Substitutions in a nanobody against a YCII-related protein

The starting design is a 124-residue nanobody directed at a YCII-related domain-containing protein from Actinomycetes. All structures and binding changes described here are computed predictions, not observations.

Target sequence: MKYILLAYTNKADWDSVDIESPEFLAMCQFYEDLGKELTESGEFVATEGLAHPSLTTTVRKGEGGAVAVDGPYAESKEVLASYAIVDTASHDRAVEIAARIAEAVGDTIEIRPIPDGAEGSVPADGAAPAGS

Starting nanobody: QVQLVESGGGLVQPGGSLRLSCAASGFIRYIDIMAWFRQAPGKEREGVSWLHTHSGSTTYVDSVKDRFTISRHNANNTVYLQMNMLKPEDTAIYYCAAIELIPPPFQPGARYYWGQGTQVTVSS

The predicted pose of the binder on its target:
């Protein structure tokens, strides 16, 4: 089952990171090692780091059509910084991976399953499921 | 693609002052940190001072604290390093760096763009 891991970090910490600190360097090493581990186990699917939240554009429906505004949808002390997608045998394994990240880095990790359309789909008329 | 051009290096006596400049151009919108590094002969490159572009927060290594000041001017994407009370141990090539923080997970923590460097020599 695929799971998205959404990593939220403290905005003040992002805005004041000490790039020469042992803590920052250890975090970099941790992520390198975790990435290799998950690639070797076949659990790694995808990951991306996001730009600073000040570069966010929010688009929503307005009276005269779509409206784009600068800034995140909601203001928060914790901001979305990155995501990963892992393919694990269980939810408990995804939680284990997220717990290692949270302990090593201090980020808050939100985990959400990405449903397999073939397993979750029932054909409308008995046809085979799409994308299975 | 970020391009960085340093200037302002030179020869100065102990106790003197220099101001280094770093002009940034190209795709700079993603830069989280503008920094100064230095490399003395036979030593590894080390961080000196950095400025967080989104907060304006500044950091200095202990050896330059209260002697060096990093600053930015709004209109031209230029970062400065004011170096006061210079010592012979400050002799190095000074590099400007622009840094994209690449937040976890599973990626390098930062991507660095480097200038060519400018020589600072403090002679007794």
């Amino acid at each position: 089952m695929k799971y998205i891991l959404l990593a939220y970090t403290n905005k003040a910490d992002w805005d004041s990171v000490d790039i020469e600190s042992p803590e920052f360097l250890a975090m970099c090493q941790f992520y390198e090692d975790l990435g290799k581990e998950l690639t070797e186990s076949g659990e790694f699917v995808a990951t991306e780091g996001l730009a600073h939240p000040s570069l966010t554009t929010t688009v929503r429906k307005g009276e005269g059509g779509a409206v784009a505004v600068d800034g995140p949808y909601a203001e928060s002390k914790e901001v979305l910084a990155s995501y990963a997608i892992v393919d694990t045998a269980s939810h408990d394994r995804a939680v284990e991976i997220a717990a290692r990240i949270a302990e090593a880095v201090g980020d808050t990790i939100e985990i959400r399953p990405i449903p397999d359309g073939a397993e979750g789909s029932v054909p409308a008329d008995g046809a085979a499921p799409a994308g299975s | 693609q970020v391009q960085l051009v340093e200037s302002g290096g030179g020869l100065v006596q102990p106790g003197g002052s220099l101001r280094l400049s770093c002009a940034a151009s190209g795709f700079i919108r993603y830069i989280d940190i503008m920094a100064w590094f230095r490399q003395a002969p036979g030593k590894e490159r080390e961080g000196v001072s950095w400025l967080h572009t989104h907060s304006g927060s500044t950091t200095y290594v202990d050896s330059v604290k209260d002697r060096f000041t990093i600053s930015r001017h709004n209109a031209n994407n230029t970062v400065y390093l004011q170096m006061n009370m210079l010592k012979p141990e400050d002799t190095a090539i000074y590099y400007c760096a622009a840094i994209e923080l690449i937040p976890p997970p599973f990626q390098p923590g930062a991507r660095y763009y480097w200038g060519q460097g400018t020589q600072v020599t403090v002679s007794s």

Residues are numbered sequentially, not by an antibody scheme. The nanobody's CDR3 lays Pro105 and Phe106 against a largely hydrophobic surface formed by the target's helices and strands. CDR2 meets target residues Asp15 to Glu20, and CDR1 touches target Ala51 and Leu55. Each mutant is compared with the parent, the best design so far, and every substitution is in the nanobody.

1. Tyr30→Thr leaves the predicted stability of the complex about the same. The smaller CDR1 side chain only grazes target Ala51 and Leu55, where the ring rested, so that contact appears to contribute little.

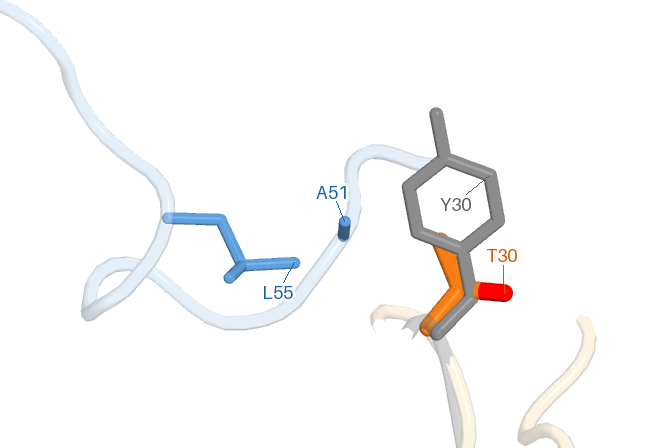
Tyr30→Thr beside target Ala51 and Leu55, with the old side chain gray, the new one orange and target residues blue. These views use one predicted model apiece and draw its polar contacts as dashes; the text follows the consensus of the predictions, so the two can differ.

2. Tyr30→Arg is also predicted to be neutral. Arginine keeps the contact with target Ala51 but gives up Leu55, again suggesting that the aromatic ring is dispensable.

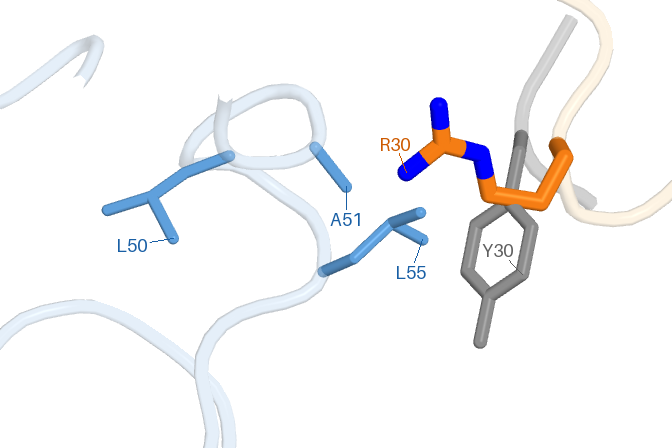
Tyr30→Arg with target Leu50, Ala51 and Leu55.

3. Ser55→Ala + Gly109→Tyr makes no appreciable difference to predicted stability. Alanine in CDR2 loses serine's hydrogen bond to the backbone of target Asp15, while tyrosine in CDR3 gains contact with target Phe24, Met27 and Cys28. Loss and gain may cancel, or both may be minor.

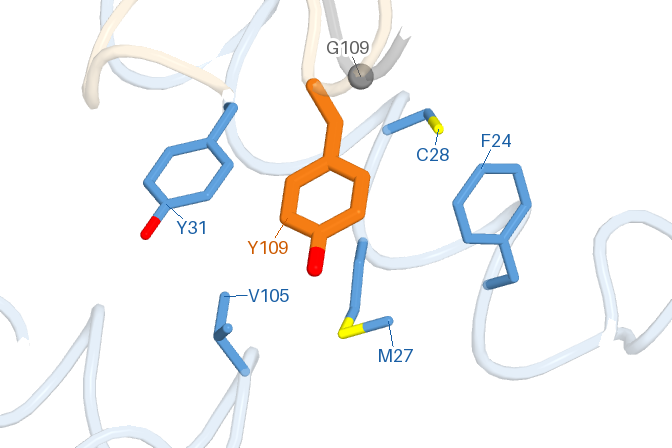
Gly109→Tyr with target Phe24, Met27, Cys28, Tyr31 and Val105.

4. His52→Arg + Pro104→Leu is predicted to destabilize the complex. In the parent, His52 lies along target Asp15 to Val17 and hydrogen-bonds to the Val17 backbone, while Pro104 touches target Tyr31. The mutant cannot be placed reliably, so its contacts offer no explanation.

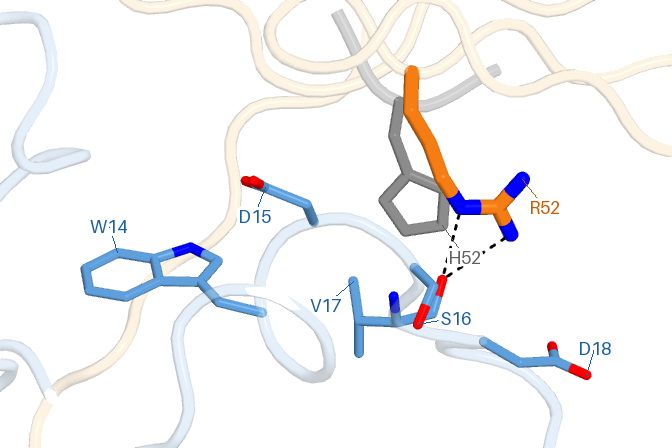
His52→Arg with target Trp14 through Asp18.

5. Ile33→Ser + Ser55→Leu is predicted to destabilize the complex severely. The parent's Ile33, in CDR1, only brushes target Val17 and Ile19, and leucine cannot make Ser55's side-chain hydrogen bond. Alanine at 55 was tolerated, so bulk there or the loss of isoleucine may be responsible, but the mutant's placement is too uncertain to tell.

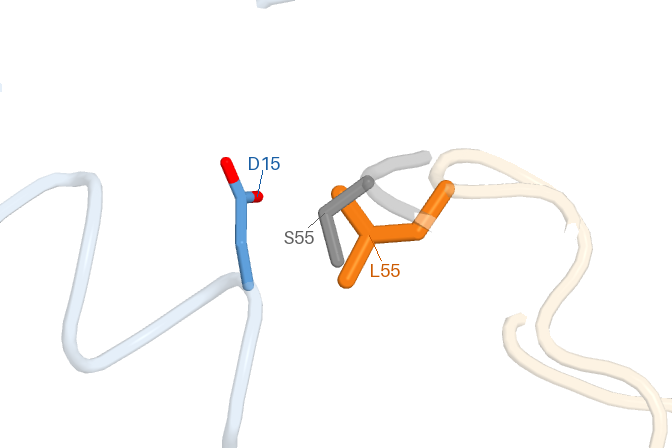
Ser55→Leu beside target Asp15.

6. Pro104→Ala + Pro105→Leu is predicted to stabilize the complex, and this mutant becomes the parent. Position 104 trades target Tyr31 for Glu48. Leu105 keeps proline's contacts with target Tyr31, Tyr83 and Ala84 and reaches further, to Ala7 and Ile101. Its backbone, now bearing the amide hydrogen that proline lacks, hydrogen-bonds to target Ser82 as well as Thr47. Better filling of a hydrophobic pocket is a plausible cause, though the substitutions are not tested separately.

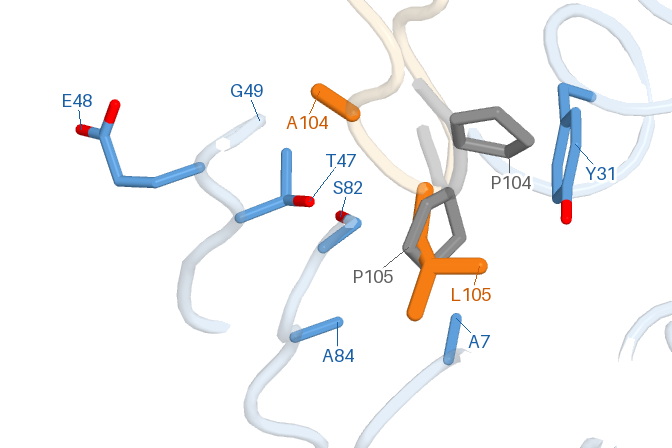
Pro104→Ala + Pro105→Leu with target Ala7, Tyr31, Thr47, Glu48, Gly49, Ser82 and Ala84.

7. With Ser57→Ile, the complex is predicted to gain stability, and the substitution is kept. Serine in CDR2 scarcely reaches target Asp15 and Ser16, whereas isoleucine rests against Ser16, probably burying more surface.

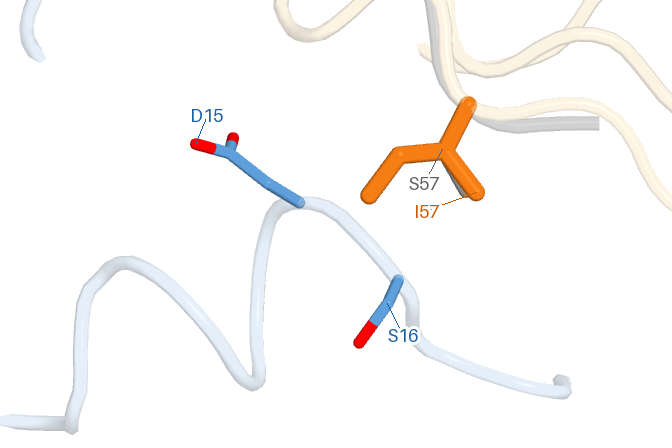
Ser57→Ile beside target Asp15 and Ser16.

8. Pro103→Val + Tyr112→Phe has essentially no predicted effect. Valine keeps target Trp14 but loses Gly49 and Ala81. Phenylalanine meets target Ile19 as tyrosine does, so the hydroxyl seems unnecessary.

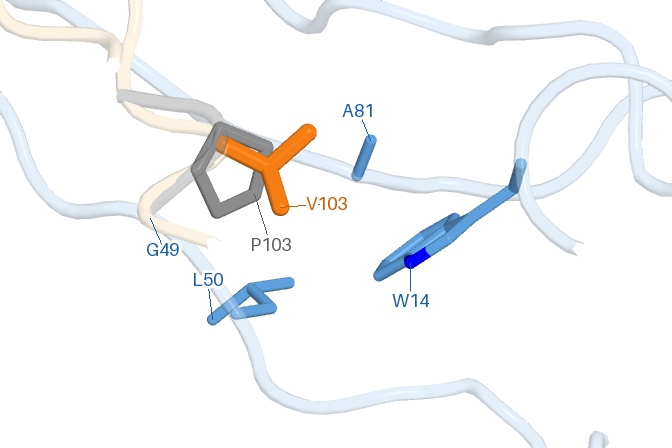
Pro103→Val with target Trp14, Gly49, Leu50 and Ala81.

9. His52→Asn is predicted to destabilize the complex. Asparagine hydrogen-bonds to the backbone of target Asp15 instead of Val17 and loses contact with Ser16. Nearby, the nanobody's His54 loses its bond to target Ser54. Histidine's shape and reach seem to matter more than polarity alone.

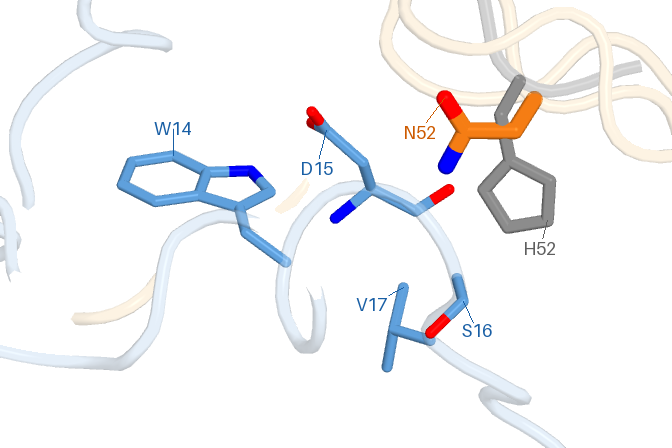
His52→Asn with target Trp14 through Val17.

10. Leu105→Val + Tyr112→Arg lowers the predicted stability. The shorter valine holds target Tyr31 and Ala84 but loses Leu5, Ala7, Tyr83, Ile101 and the backbone bond to Ser82. Arginine all but lets go of target Ile19. Either loss of hydrophobic contact could be responsible.

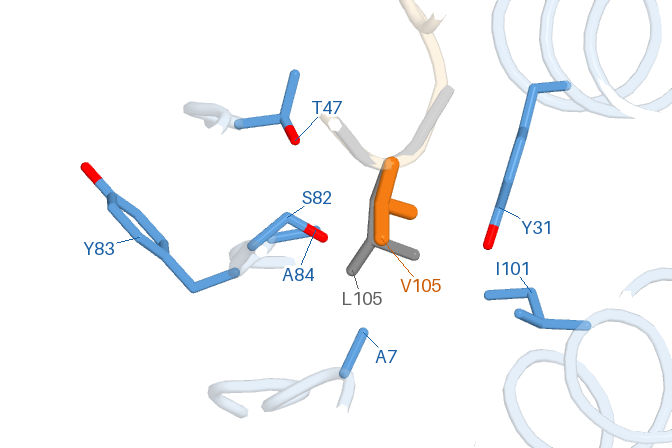
Leu105→Val with target Ala7, Tyr31, Thr47, Ser82, Tyr83, Ala84 and Ile101.

11. For Pro103→Tyr, predicted stability is about unchanged. Tyrosine keeps target Trp14 and exchanges Gly49 and Ala81 for Met27 and a backbone hydrogen bond to Ser82. New contacts need not bring a net gain.

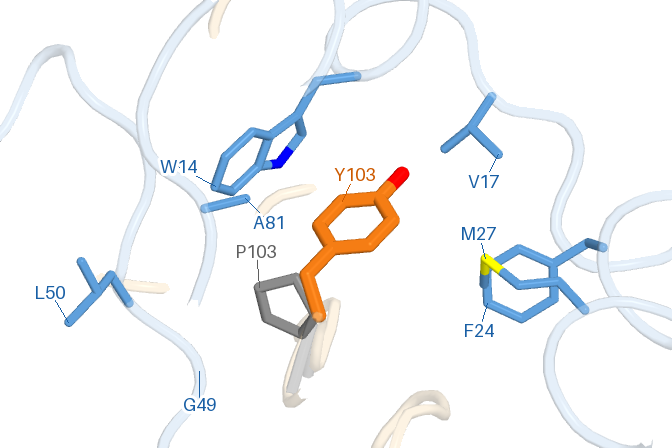
Pro103→Tyr with target Trp14, Val17, Phe24, Met27, Gly49, Leu50 and Ala81.

12. Ala110→Leu is predicted to stabilize the complex and passes into the parent. Alanine in CDR3 hardly reaches target Ile19, while leucine contacts both Ile19 and Phe24. Covering these nonpolar side chains probably explains the gain.

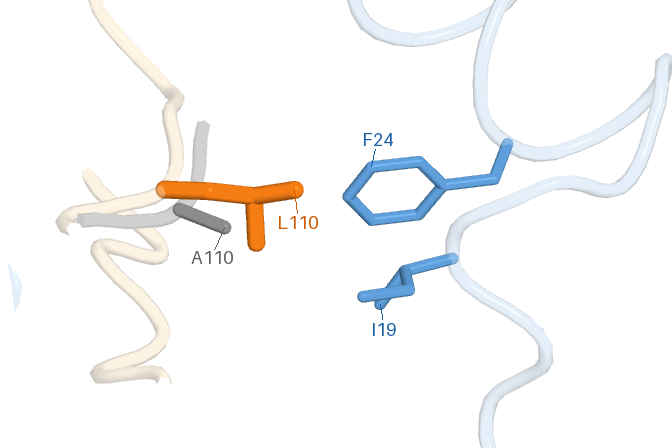
Ala110→Leu beside target Ile19 and Phe24.

13. The Phe106→Ala mutant is predicted to form a less stable complex. The ring sits among target Tyr31, Leu34, Leu38, Phe44, Ala84, Val86, Ile97 and Ile101. Alanine keeps only Phe44 and adds a main-chain hydrogen bond with Tyr31, which apparently cannot make up for the emptied pocket.

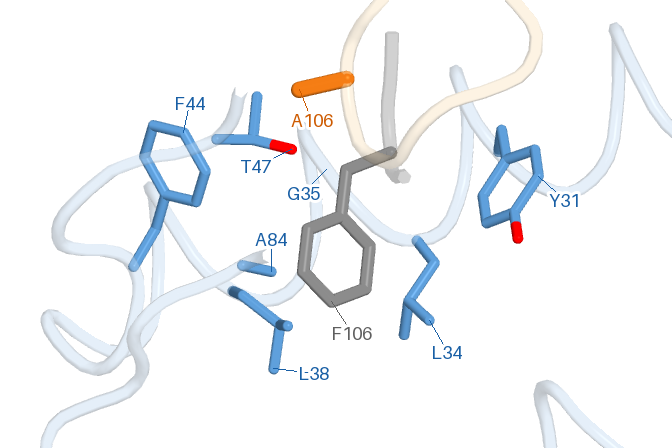
Phe106→Ala with target Tyr31, Leu34, Gly35, Leu38, Phe44, Thr47 and Ala84.

14. His54→Phe + Pro108→Trp is predicted to stabilize the complex, and both are carried forward. Phe54 in CDR2 gives up a hydrogen bond to target Ser54, keeps target His52 and adds Leu55. Trp108 spreads over target Phe24, Met27 and Tyr31, where proline met Cys28 and Tyr31. The nanobody's Asp32 also gains a hydrogen bond to target Trp14. Both rings plausibly bury more nonpolar surface, but their shares cannot be separated.

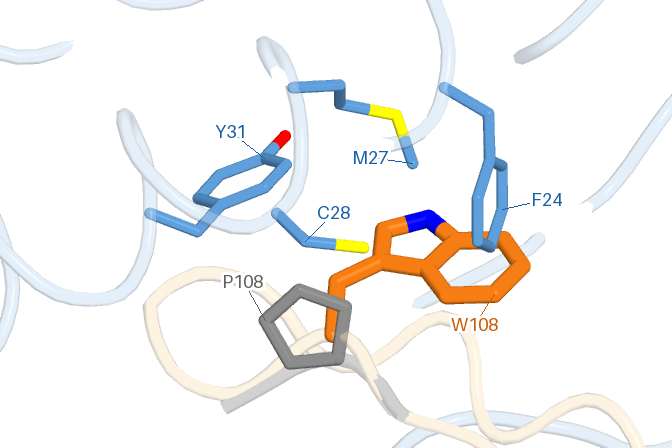
Pro108→Trp with target Phe24, Met27, Cys28 and Tyr31.

15. Tyr30→Arg, repeated in this parent, is again neutral in the prediction. Tyrosine's contact with target Leu55 gives way to a glancing approach to Ala51 and Leu55, consistent with a permissive position.

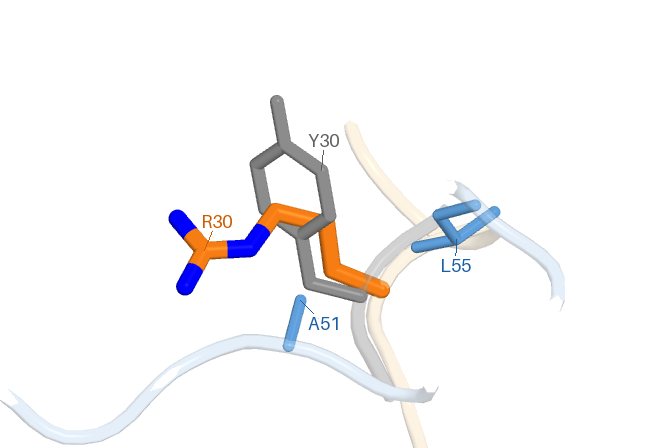
Tyr30→Arg beside target Ala51 and Leu55.

16. Phe54→Asp + Leu101→Phe is predicted to destabilize the complex. Aspartate forms a salt bridge with target Lys11, but loses Leu55 and sits near the like charge of Asp15. Phenylalanine in CDR3 presses on target Trp14, Val17 and Ile19, which leucine only skims. Repulsion and lost nonpolar contact may outweigh the gains, or the new ring may crowd its site.

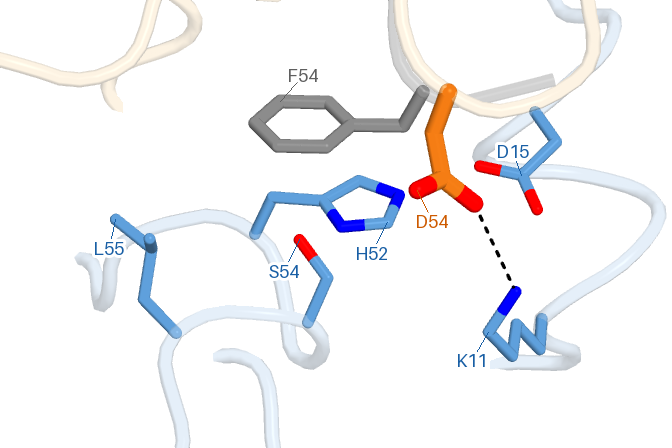
Phe54→Asp with target Lys11, Asp15, His52, Ser54 and Leu55.

17. For Pro103→Ser + Leu105→Asn, the predicted destabilization is large. Serine loses target Trp14 and Ala81. Asparagine forfeits leucine's pocket contacts and its backbone bonds to target Thr47 and Ser82, touching Phe44 instead. A polar amide probably suits that pocket poorly, although serine may share the cost.

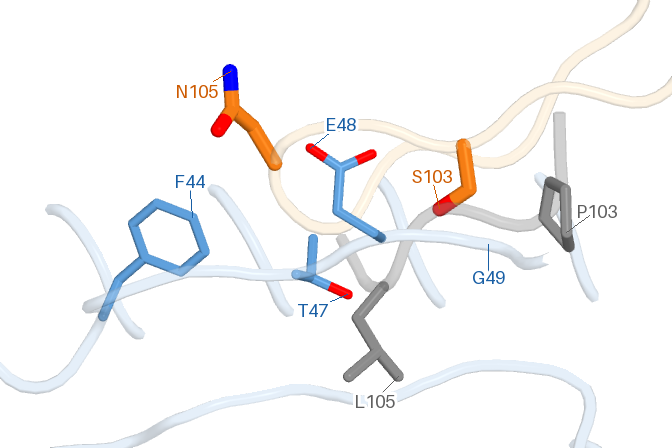
Pro103→Ser + Leu105→Asn with target Phe44, Thr47, Glu48 and Gly49, the old nanobody laid onto the new pose.

18. Pro103→Met neither raises nor lowers predicted stability appreciably. Like valine and tyrosine, methionine keeps target Trp14 while losing Gly49 and Ala81, which suggests that those latter contacts are expendable.

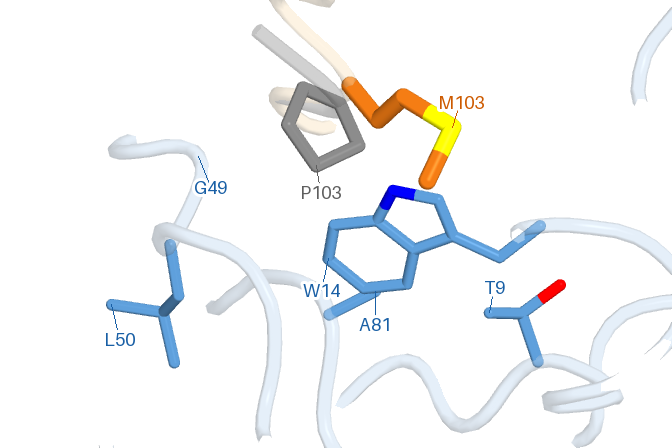
Pro103→Met with target Thr9, Trp14, Gly49, Leu50 and Ala81.

The best design is mutant 14, which carries His54→Phe + Ser57→Ile + Pro104→Ala + Pro105→Leu + Pro108→Trp + Ala110→Leu. It is predicted to form a far more stable complex than the starting design, and its interface is modelled with confidence.

Final nanobody: QVQLVESGGGLVQPGGSLRLSCAASGFIRYIDIMAWFRQAPGKEREGVSWLHTFSGITTYVDSVKDRFTISRHNANNTVYLQMNMLKPEDTAIYYCAAIELIPALFQWGLRYYWGQGTQVTVSS

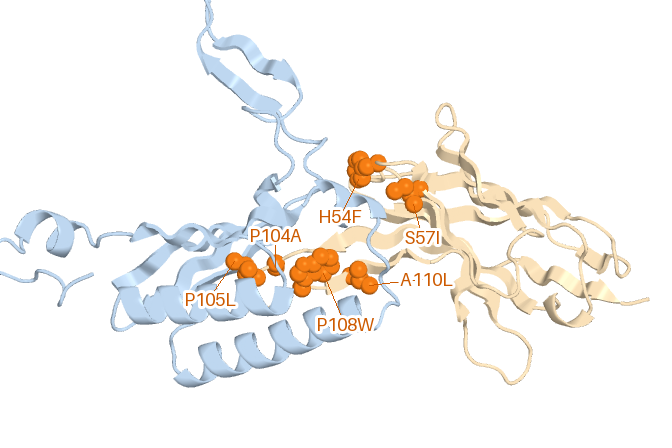
The final complex, with the target pale blue, the nanobody pale orange and side chains that differ from the start as orange spheres.

Against this target, the predictions favor a hydrophobic CDR3. Leucine at 105 reaches target Leu5, Ala7 and Ile101 while its backbone bonds to Thr47 and Ser82, and phenylalanine at 106 fills the space by target Leu34, Leu38 and Phe44. Leucine at 110 covers target Ile19 and Phe24. Alanine at 104 and tryptophan at 108 are favored too, though each only as part of a pair. In CDR2, the predictions favor histidine at 52 for the target's Val17 backbone, isoleucine at 57 against target Ser16 and, alongside Trp108, phenylalanine at 54. Position 30 is permissive, and 103 accepts varied side chains that keep contact with target Trp14. The changes to avoid are shrinking Phe106 and replacing His52 and, on the weaker evidence of paired substitutions, a shorter or polar residue at 105, an acid at 54, and serine at 33 together with leucine at 55.